# Antibody substitutions against an Acidilobus SpoVT-AbrB domain-containing protein

This site on a SpoVT-AbrB domain-containing protein from Acidilobus poses a mixed chemical problem. Flexible, positively charged side chains lie among small hydrophobic residues and glycine-containing loops with exposed backbone, and a binder has to accommodate all three. The binder here is an antibody Fv, numbered sequentially along each chain. All structures and outcomes are computed, and none has been confirmed by experiment.

Target sequence: MSSGDEGKVDIGKMLSFIPPASTLYSKQSKIQEKRVKLIHDAAVEQGTLRISKKLATELGITDEAEIAVGGKIRLRLKAAIDESTDDDTSVWANPDEMREHGIADRSTVSVRSPK

Starting heavy and light chains: VH: QVQLQQSGAELVKPGASVKLSCKASGYTLNLDEFYWVKQRPGQGLEWIGEIDEELDIRNFNEKFKSKATLTVDKSSSTAYMQLSSLTSEDSAVYYCTRGEIFDYWGQGTLVTVSA VL: DIQMTQSPASLSVSVGETVTITCRASENISVYLAWYQQKQGKSPQLLVYAASKLHDGVPSRFSGSGSGTQYSLKINSLQSEDFGSYYCQHYYTYHRTFGGGTKLEIK

This is the structural model for those sequences.
């Protein structure tokens, strides 16, 4: 299984697989997207998505987030990480910007880290 | 591509219940919520409700709150709608949809309630 | 509940004509309105969202417009495949409502 001969290379974690006991479900779960409710909030600046620290940590978001609405609407926004809430089922966005993209208040969206 | 495959036509007696299914296949972001729409013969479209299992959301048109029960089997990507205490007013085509803007529609299931 | 009043209920028109269908909301829905086409015996299909944005694959002869409470769908140079029923629908709140529909028939 292991490719430890190269030392620094993470080959055993590559997508060409398999360990008997060591296919790590946790590795696969760390590339995540999560469904959340998008709330219009005028205090959020255009170009920015406010996101709780809890949710950002879960999704590996540090500086940018991508949201998707339906199969077609995609938007990349600067992440404003909010440590004042533990709400990991909501995100907050500027109403005028959301209107411009046709994203209604309290729409369900998918959020992920951009690659 | 995302596809929604609904269960086959139902012929049922008044007072019975029926459980309709909607199986989703294909993967895209933000497609875990299901919506249900009713269309009586020769009439328009009427929203029944929505379910998002991940967010624990169930919202209904008040007309259908005691008529319809919505569930999801996440492992099979299948949504269900049970219609109870059927009357002739329940004879209709029932559609499932996905996406906040109803991007994807199933083919519909005809339910006929007949003595 | 936000009521959607759609007009006309039916139209009898010829191929090549221009058609306008209107939809009025009982209260301000900003731009959160969609249009669907339903051909006889088929499922509805999304045409327009956010009042004016064409869904992928929809021919450019379709256009939507409006904001607030007044909305329109325009079909320029009608084609034979455009006959069927058209529905507006708001998604401003959880309780989605559809207009009563417009049946577009060949003259």
């Amino acid at each position: 299984m292991s490719s430890g001969d190269e030392g620094k290379v993470d080959i055993g974690k590559m997508l060409s697989f398999i360990p008997p006991a060591s296919t790590l479900y946790s590795k696969q779960s760390k590339i995540q997207e999560k469904r959340v409710k998008l709330i219009h909030d005028a205090a959020v600046e255009q170009g920015t998505l406010r996101i709780s620290k809890k949710l950002a940590t879960e999704l590996g978001i540090t500086d940018e987030a991508e949201i998707a609405v339906g199969g077609k609407i995609r938007l990349r926004l600067k992440a404003a990480i909010d440590e004042s809430t533990d709400d990991d089922t909501s995100v907050w966005a500027n109403p005028d910007e959301m209107r411009e993209h046709g994203i209604a208040d309290r729409s369900t969206v998918s959020v992920r880290s951009p690659k | 591509q995302v596809q929604l495959q609904q269960s086959g036509a139902e012929l049922v007696k008044p007072g019975a219940s029926v459980k309709l299914s909607c199986k989703a296949s294909g993967y895209t972001l933000n497609l875990d919520e299901f919506y249900w729409v009713k269309q009586r013969p020769g009439q328009g479209l009427e929203w029944i409700g929505e379910i998002d299992e991940e967010l624990d959301i169930r919202n209904f048109n008040e007309k259908f709150k005691s008529k319809a029960t919505l569930t999801v089997d996440k492992s099979s990507s299948t949504a269900y709608m049970q219609l109870s205490s059927l009357t002739s007013e329940d004879s209709a085509v029932y559609y499932c949809t996905r996406g906040e803007i109803f991007d994807y529609w199933g083919q519909g299931t005809l339910v006929t309630v007949s003595a | 509940d936000i009521q959607m009043t759609q007009s006309p209920a039916s139209l009898s028109v010829s191929v090549g004509e221009t058609v306008t269908i209107t939809c009025r909301a009982s209260e301000n829905i900003s731009v959160y309105l969609a249009w669907y086409q339903q051909k006889q015996g088929k499922s509805p299909q999304l045409l327009v969202y956010a009042a004016s944005k064409l869904h992928d694959g929809v021919p450019s002869r379709f256009s939507g417009s409006g904001s607030g409470t007044q909305y329109s769908l325009k079909i320029n140079s009608l084609q034979s495949e455009d006959f069927g029923s058209y529905y507006c629908q708001h998604y401003y709140t959880y309780h989605r409502t559809f207009g009563g529909g417009t049946k577009l028939e060949i003259k």

Initially, the heavy chain surrounds target Arg35 and reaches the Gly70–Gly71 loop, while the light chain faces target Lys72, Ile73 and the stretch from Arg99 to Ala104. Each step makes one substitution in the parent sequence, meaning the best design so far.

## 1. Light Tyr91Arg

Tyr91Arg leaves the antibody a weaker predicted binder. In CDR-L3, the tyrosine hydrogen-bonds to the backbone of target Gly102 and rests against Ala104. The arginine variant cannot be placed reliably, so its contacts are unknown, but a flexible cation is plausibly a poor replacement for a ring on this uncharged loop.

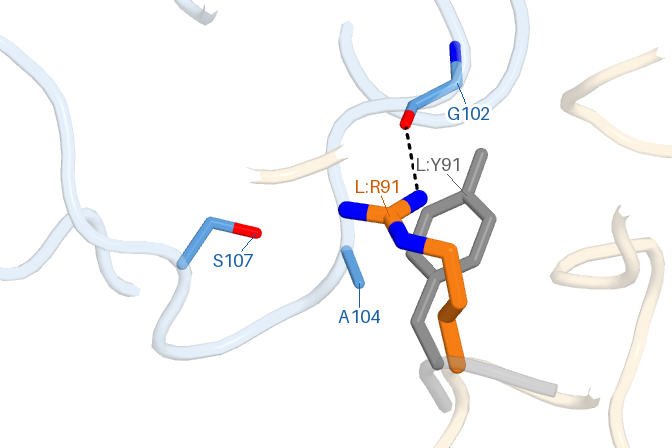
Light Tyr91Arg near target Gly102, Ala104 and Ser107, with the old side chain gray, the new one orange and target residues blue. These views use one predicted model apiece and draw its polar contacts as dashes; the text counts only contacts that most of the models share.

## 2. Light His55Ser

The His55Ser mutant should bind more avidly than the parent sequence. The CDR-L2 histidine merely leans on target Lys72, whereas serine hydrogen-bonds to it. Heavy Ile101 and light Tyr49 also gain contact with the lysine, although light Asp56 no longer lies against it. A small hydroxyl side chain seems to let the lysine settle between the chains. Ser55 is carried forward.

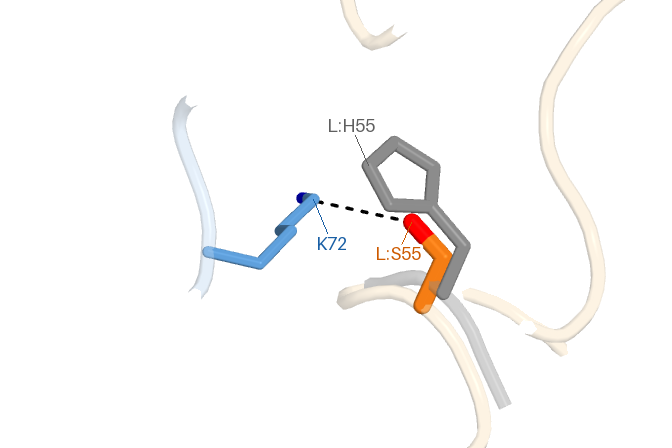
Light His55Ser beside target Lys72.

## 3. Light Tyr32Thr

Next to the parent sequence, the Tyr32Thr variant is predicted to bind worse. This CDR-L1 tyrosine covers target Arg99, Gly102, Ile103 and Ala104 and hydrogen-bonds to the Ile103 backbone. Threonine keeps only Gly102 and Ala104, probably because it is too short to span the loop.

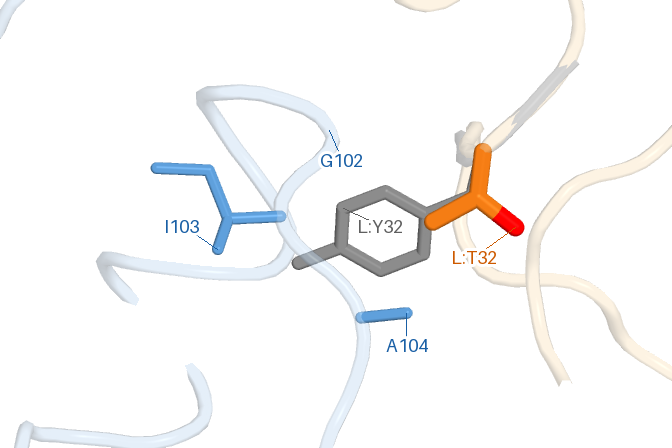
Light Tyr32Thr with target Gly102, Ile103 and Ala104, the old binder superposed on the new pose.

## 4. Light Tyr32Asp

Swapping in aspartate at light Tyr32 is expected to give a much weaker binder. No dependable arrangement of the complex emerges. Although target Arg99 is nearby, a short carboxylate presumably cannot replace the ring's coverage, and it would be costly to bury against the loop.

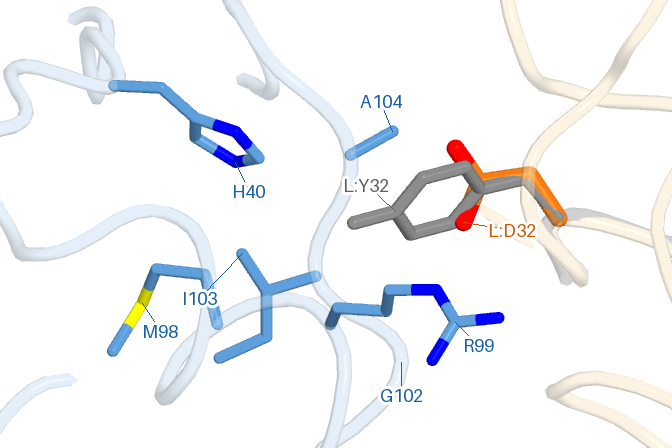
Light Tyr32Asp overlaid on the earlier pose, near target Arg99, Gly102, Ile103 and Ala104.

## 5. Light Ala50Trp

When Ala50Trp is applied, binding should weaken sharply. The CDR-L2 alanine only grazes target Gly102, and the tryptophan variant has no trustworthy pose. The light touch evidently need not mean spare room, as an indole here may crowd the target loop.

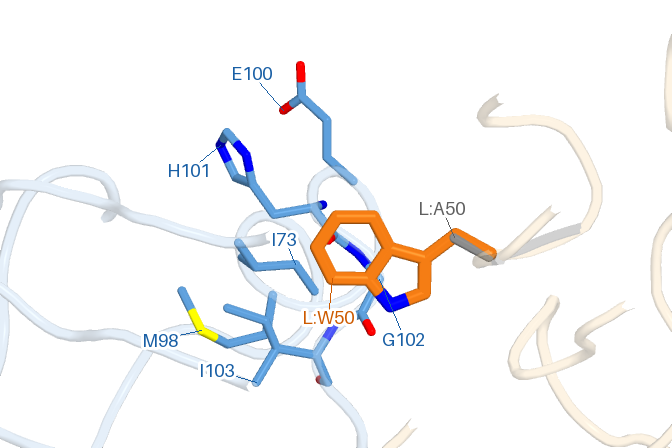
Light Ala50Trp overlaid on the earlier pose, near target Ile73, His101, Gly102 and Ile103.

## 6. Light Ser30Asp

With Ser30Asp, the predicted hold on the target is tighter. The CDR-L1 serine hydrogen-bonds to target Arg99; aspartate lies against that arginine and forms a salt bridge, while light Tyr32 gives up its own contact with it. Pairing the charges is the likely source of the gain. Asp30 joins the parent sequence.

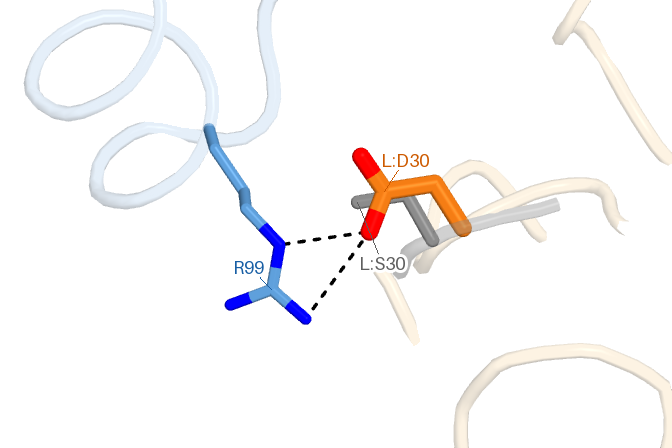
Light Ser30Asp beside target Arg99.

## 7. Light Tyr32Met

Tyr32Met leaves the antibody a far weaker binder in the prediction. Methionine touches target Arg99 and Gly102 through Ala104, but lacks tyrosine's hydrogen bond to the Ile103 backbone. Light Val31 also loses target Arg99, and light Lys53 its bond to target Glu100. A flexible chain may support this region less well than a rigid ring.

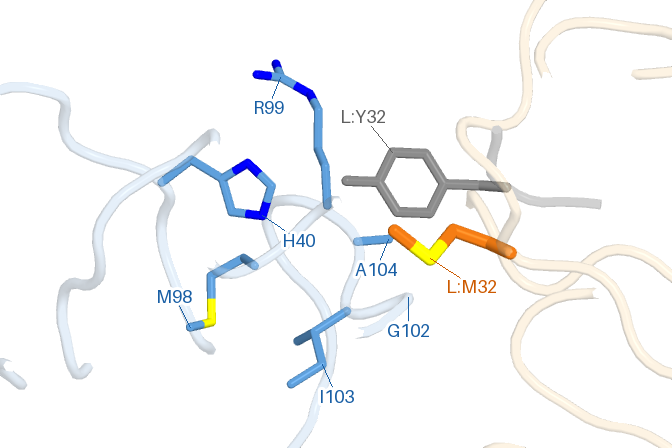
Light Tyr32Met with target Arg99, Gly102, Ile103 and Ala104.

## 8. Light Lys53Asn

The Lys53Asn mutant should bind less avidly than the parent sequence. From CDR-L2, lysine donates a hydrogen bond to the backbone of target Glu100 and lies along His101. Asparagine makes no lasting contact, suggesting that polarity is insufficient without the reach of lysine.

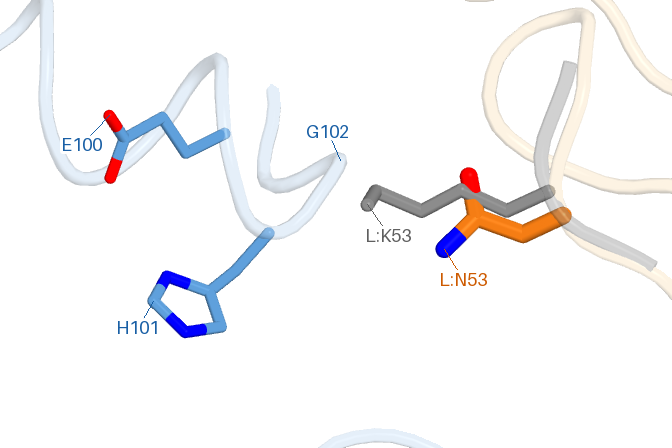
Light Lys53Asn near target Glu100, His101 and Gly102.

## 9. Light Tyr32Trp

Relative to the parent sequence, the Tyr32Trp variant is modelled as binding far worse. Tryptophan covers the same target loop and adds Arg99, but the hydrogen bond to Ile103 disappears. Heavy Glu100 also loses target Val69 and Thr108, so the larger ring may shift how the whole Fv sits.

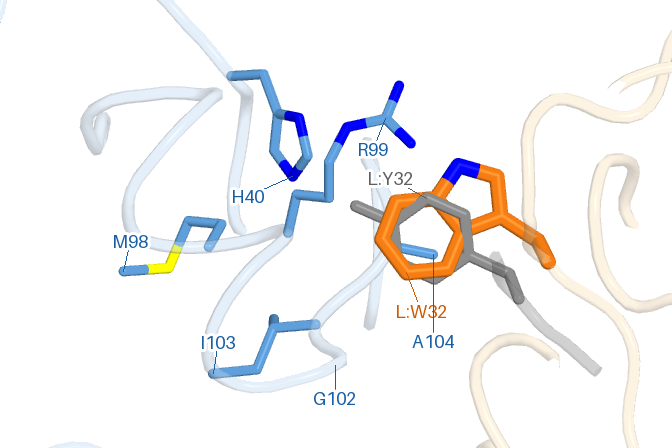
Light Tyr32Trp with target Arg99, Gly102, Ile103 and Ala104.

## 10. Heavy Ile101Gly

Swapping in glycine at heavy Ile101 should give a weaker binder. The CDR-H3 isoleucine presses against target Lys72, which glycine scarcely reaches. Heavy Asp103 gains a salt bridge to the lysine, but light Ser55 loses its hydrogen bond. Nonpolar bulk here probably helps hold the lysine in place.

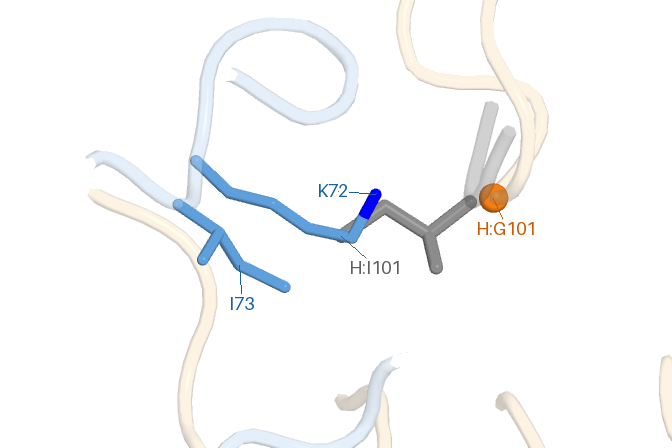
Heavy Ile101Gly near target Lys72 and Ile73.

## 11. Heavy Ile101Phe

When Ile101Phe is applied, binding is predicted to strengthen. Phenylalanine keeps the contact with target Lys72 and extends to Val69 and Ile73, apparently filling a hydrophobic patch that isoleucine leaves uncovered. Heavy Glu33 also gains a hydrogen bond to target Thr108. Phe101 is carried forward.

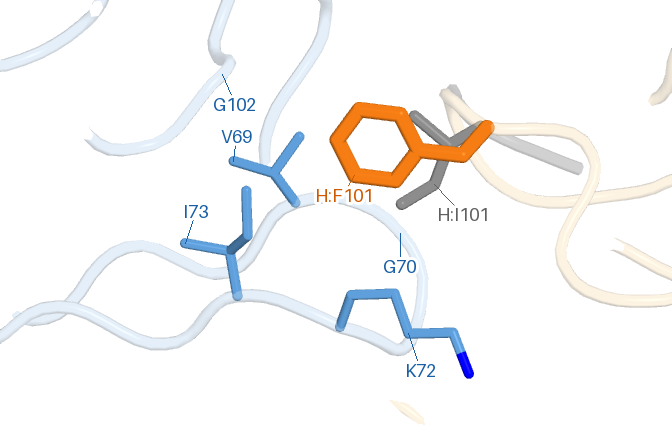
Heavy Ile101Phe with target Val69, Lys72 and Ile73.

## 12. Heavy Phe101Ser

Phe101Ser makes the computed hold on the target much looser. Serine hydrogen-bonds to target Lys72 but abandons Val69 and Ile73, and heavy Asp103 and Tyr104 both lose target Gly71. As with glycine, a new salt bridge from heavy Asp103 to the lysine does not appear to repay the missing nonpolar surface.

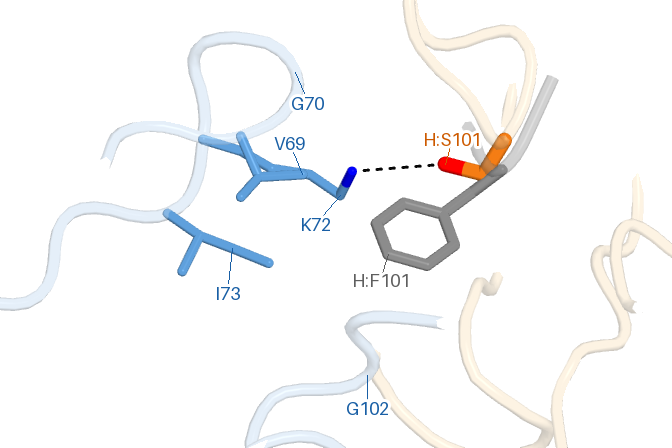
Heavy Phe101Ser with target Val69, Lys72 and Ile73.

## 13. Light Tyr49Lys

Tyr49Lys leaves a much weaker predicted binder. This framework tyrosine lies against target Lys72 and Ile73, whereas lysine retains only Ile73. Heavy Phe101 loses target Lys72 as well, and heavy Asp103 and Tyr104 release Gly71. Replacing an aromatic wall with a like charge probably unsettles the target lysine and its surroundings.

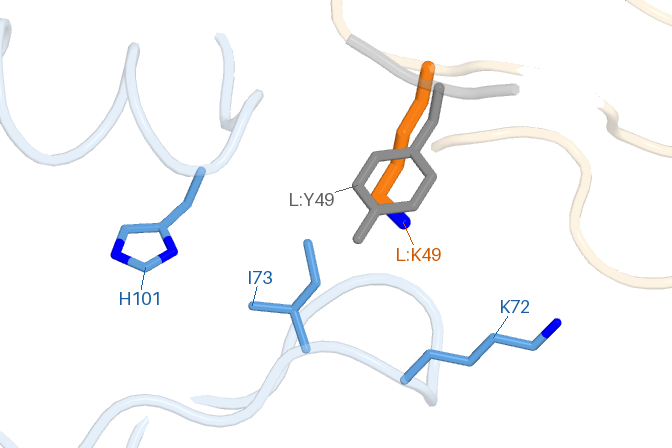
Light Tyr49Lys near target Lys72, Ile73 and His101.

## 14. Heavy Asp103Gln

The Asp103Gln mutant should bind far less avidly than the parent sequence. The CDR-H3 aspartate contacts target Gly70 and Lys72 and hydrogen-bonds to the Gly71 backbone. Glutamine keeps only Lys72, and heavy Phe101 loses target Val69. Both the added length and the lost charge may contribute.

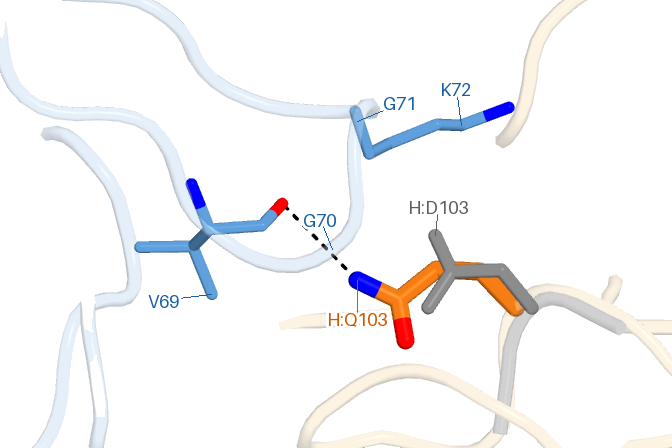
Heavy Asp103Gln with target Gly70, Gly71 and Lys72.

## 15. Light Tyr32Phe

Next to the parent sequence, the Tyr32Phe variant is expected to bind worse. Phenylalanine preserves the contacts with target Gly102, Ile103 and Ala104 and adds Arg99. The only chemical difference is the hydroxyl, yet tyrosine shows no hydrogen bond to Ile103 in this parent, so the contacts do not explain the decline.

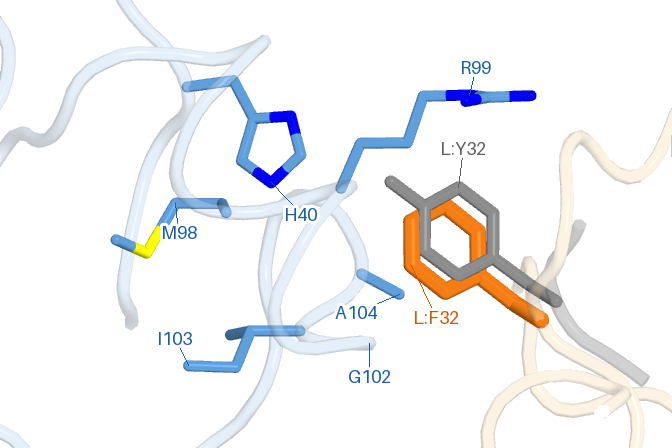
Light Tyr32Phe with target Arg99, Gly102, Ile103 and Ala104.

## 16. Heavy Asp103Lys

Swapping in lysine at heavy Asp103 should give a far weaker binder. A hydrogen bond to the target Gly71 backbone survives, but the contacts with Gly70 and Lys72 go, as does the bond from light Ser55 to Lys72. Taken with the glutamine result, this suggests that the position needs a short acid, with charge repulsion a possible further cost here.

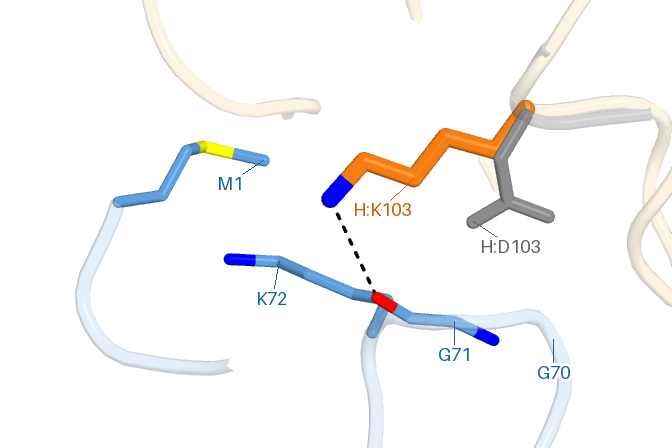
Heavy Asp103Lys with target Gly70, Gly71 and Lys72, the old binder superposed on the new pose.

## 17. Light Tyr32Trp

When Tyr32Trp is applied again, now alongside heavy Phe101, predicted binding weakens sharply. Tryptophan once more adds target Arg99 to the loop contacts, while heavy Glu33 and Leu55 lose target Thr108 and heavy Glu100 loses Val69. The recurrence supports the inference that extra bulk here disturbs the heavy chain's fit.

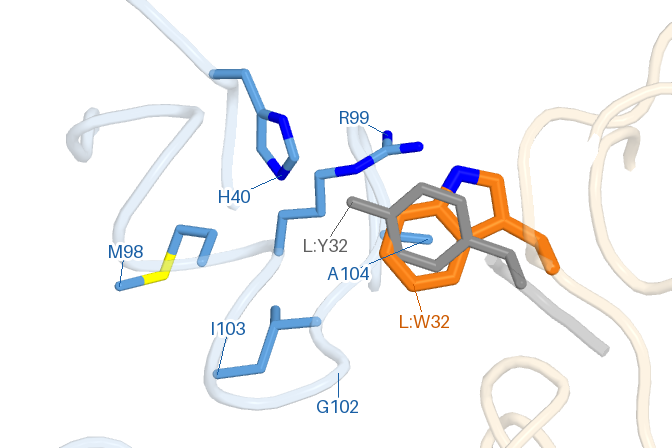
Light Tyr32Trp in the later parent sequence, with target Arg99, Gly102, Ile103 and Ala104.

## The resulting design and what the target favors

The best design is that of step 11, combining light His55Ser, light Ser30Asp and heavy Ile101Phe. It is predicted to bind far better than the starting Fv, with a confidently modelled interface.

Final heavy and light chains: VH: QVQLQQSGAELVKPGASVKLSCKASGYTLNLDEFYWVKQRPGQGLEWIGEIDEELDIRNFNEKFKSKATLTVDKSSSTAYMQLSSLTSEDSAVYYCTRGEFFDYWGQGTLVTVSA VL: DIQMTQSPASLSVSVGETVTITCRASENIDVYLAWYQQKQGKSPQLLVYAASKLSDGVPSRFSGSGSGTQYSLKINSLQSEDFGSYYCQHYYTYHRTFGGGTKLEIK

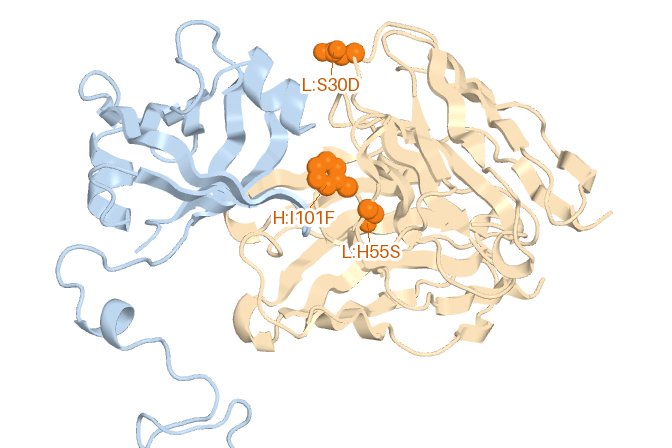
The final complex, with the target pale blue, the binder pale orange and side chains that differ from the start as orange spheres.

The predictions favor enclosing target Lys72 with aromatic rings at heavy 101 and light 49, a small hydrogen-bonding serine at light 55, and aspartate at heavy 103, which also engages the glycine loop. Phenylalanine at heavy 101 additionally covers target Val69 and Ile73. The target's arginines are met by acids: light Asp30 pairs with Arg99, and heavy Glu33 and Asp52 with Arg35, although those two positions remain untested. Along target Glu100 to Ala104, the preferred partners are tyrosines at light 32 and 91, a long lysine at light 53 and a small alanine at light 50.

The predictions argue against new positive charges at light 49, light 91 or heavy 103, small side chains at heavy 101, and tryptophan at light 32 or 50. Light Tyr32 outperforms every replacement tried, including those that touch more of the target, so additional contact alone is a poor guide to predicted binding.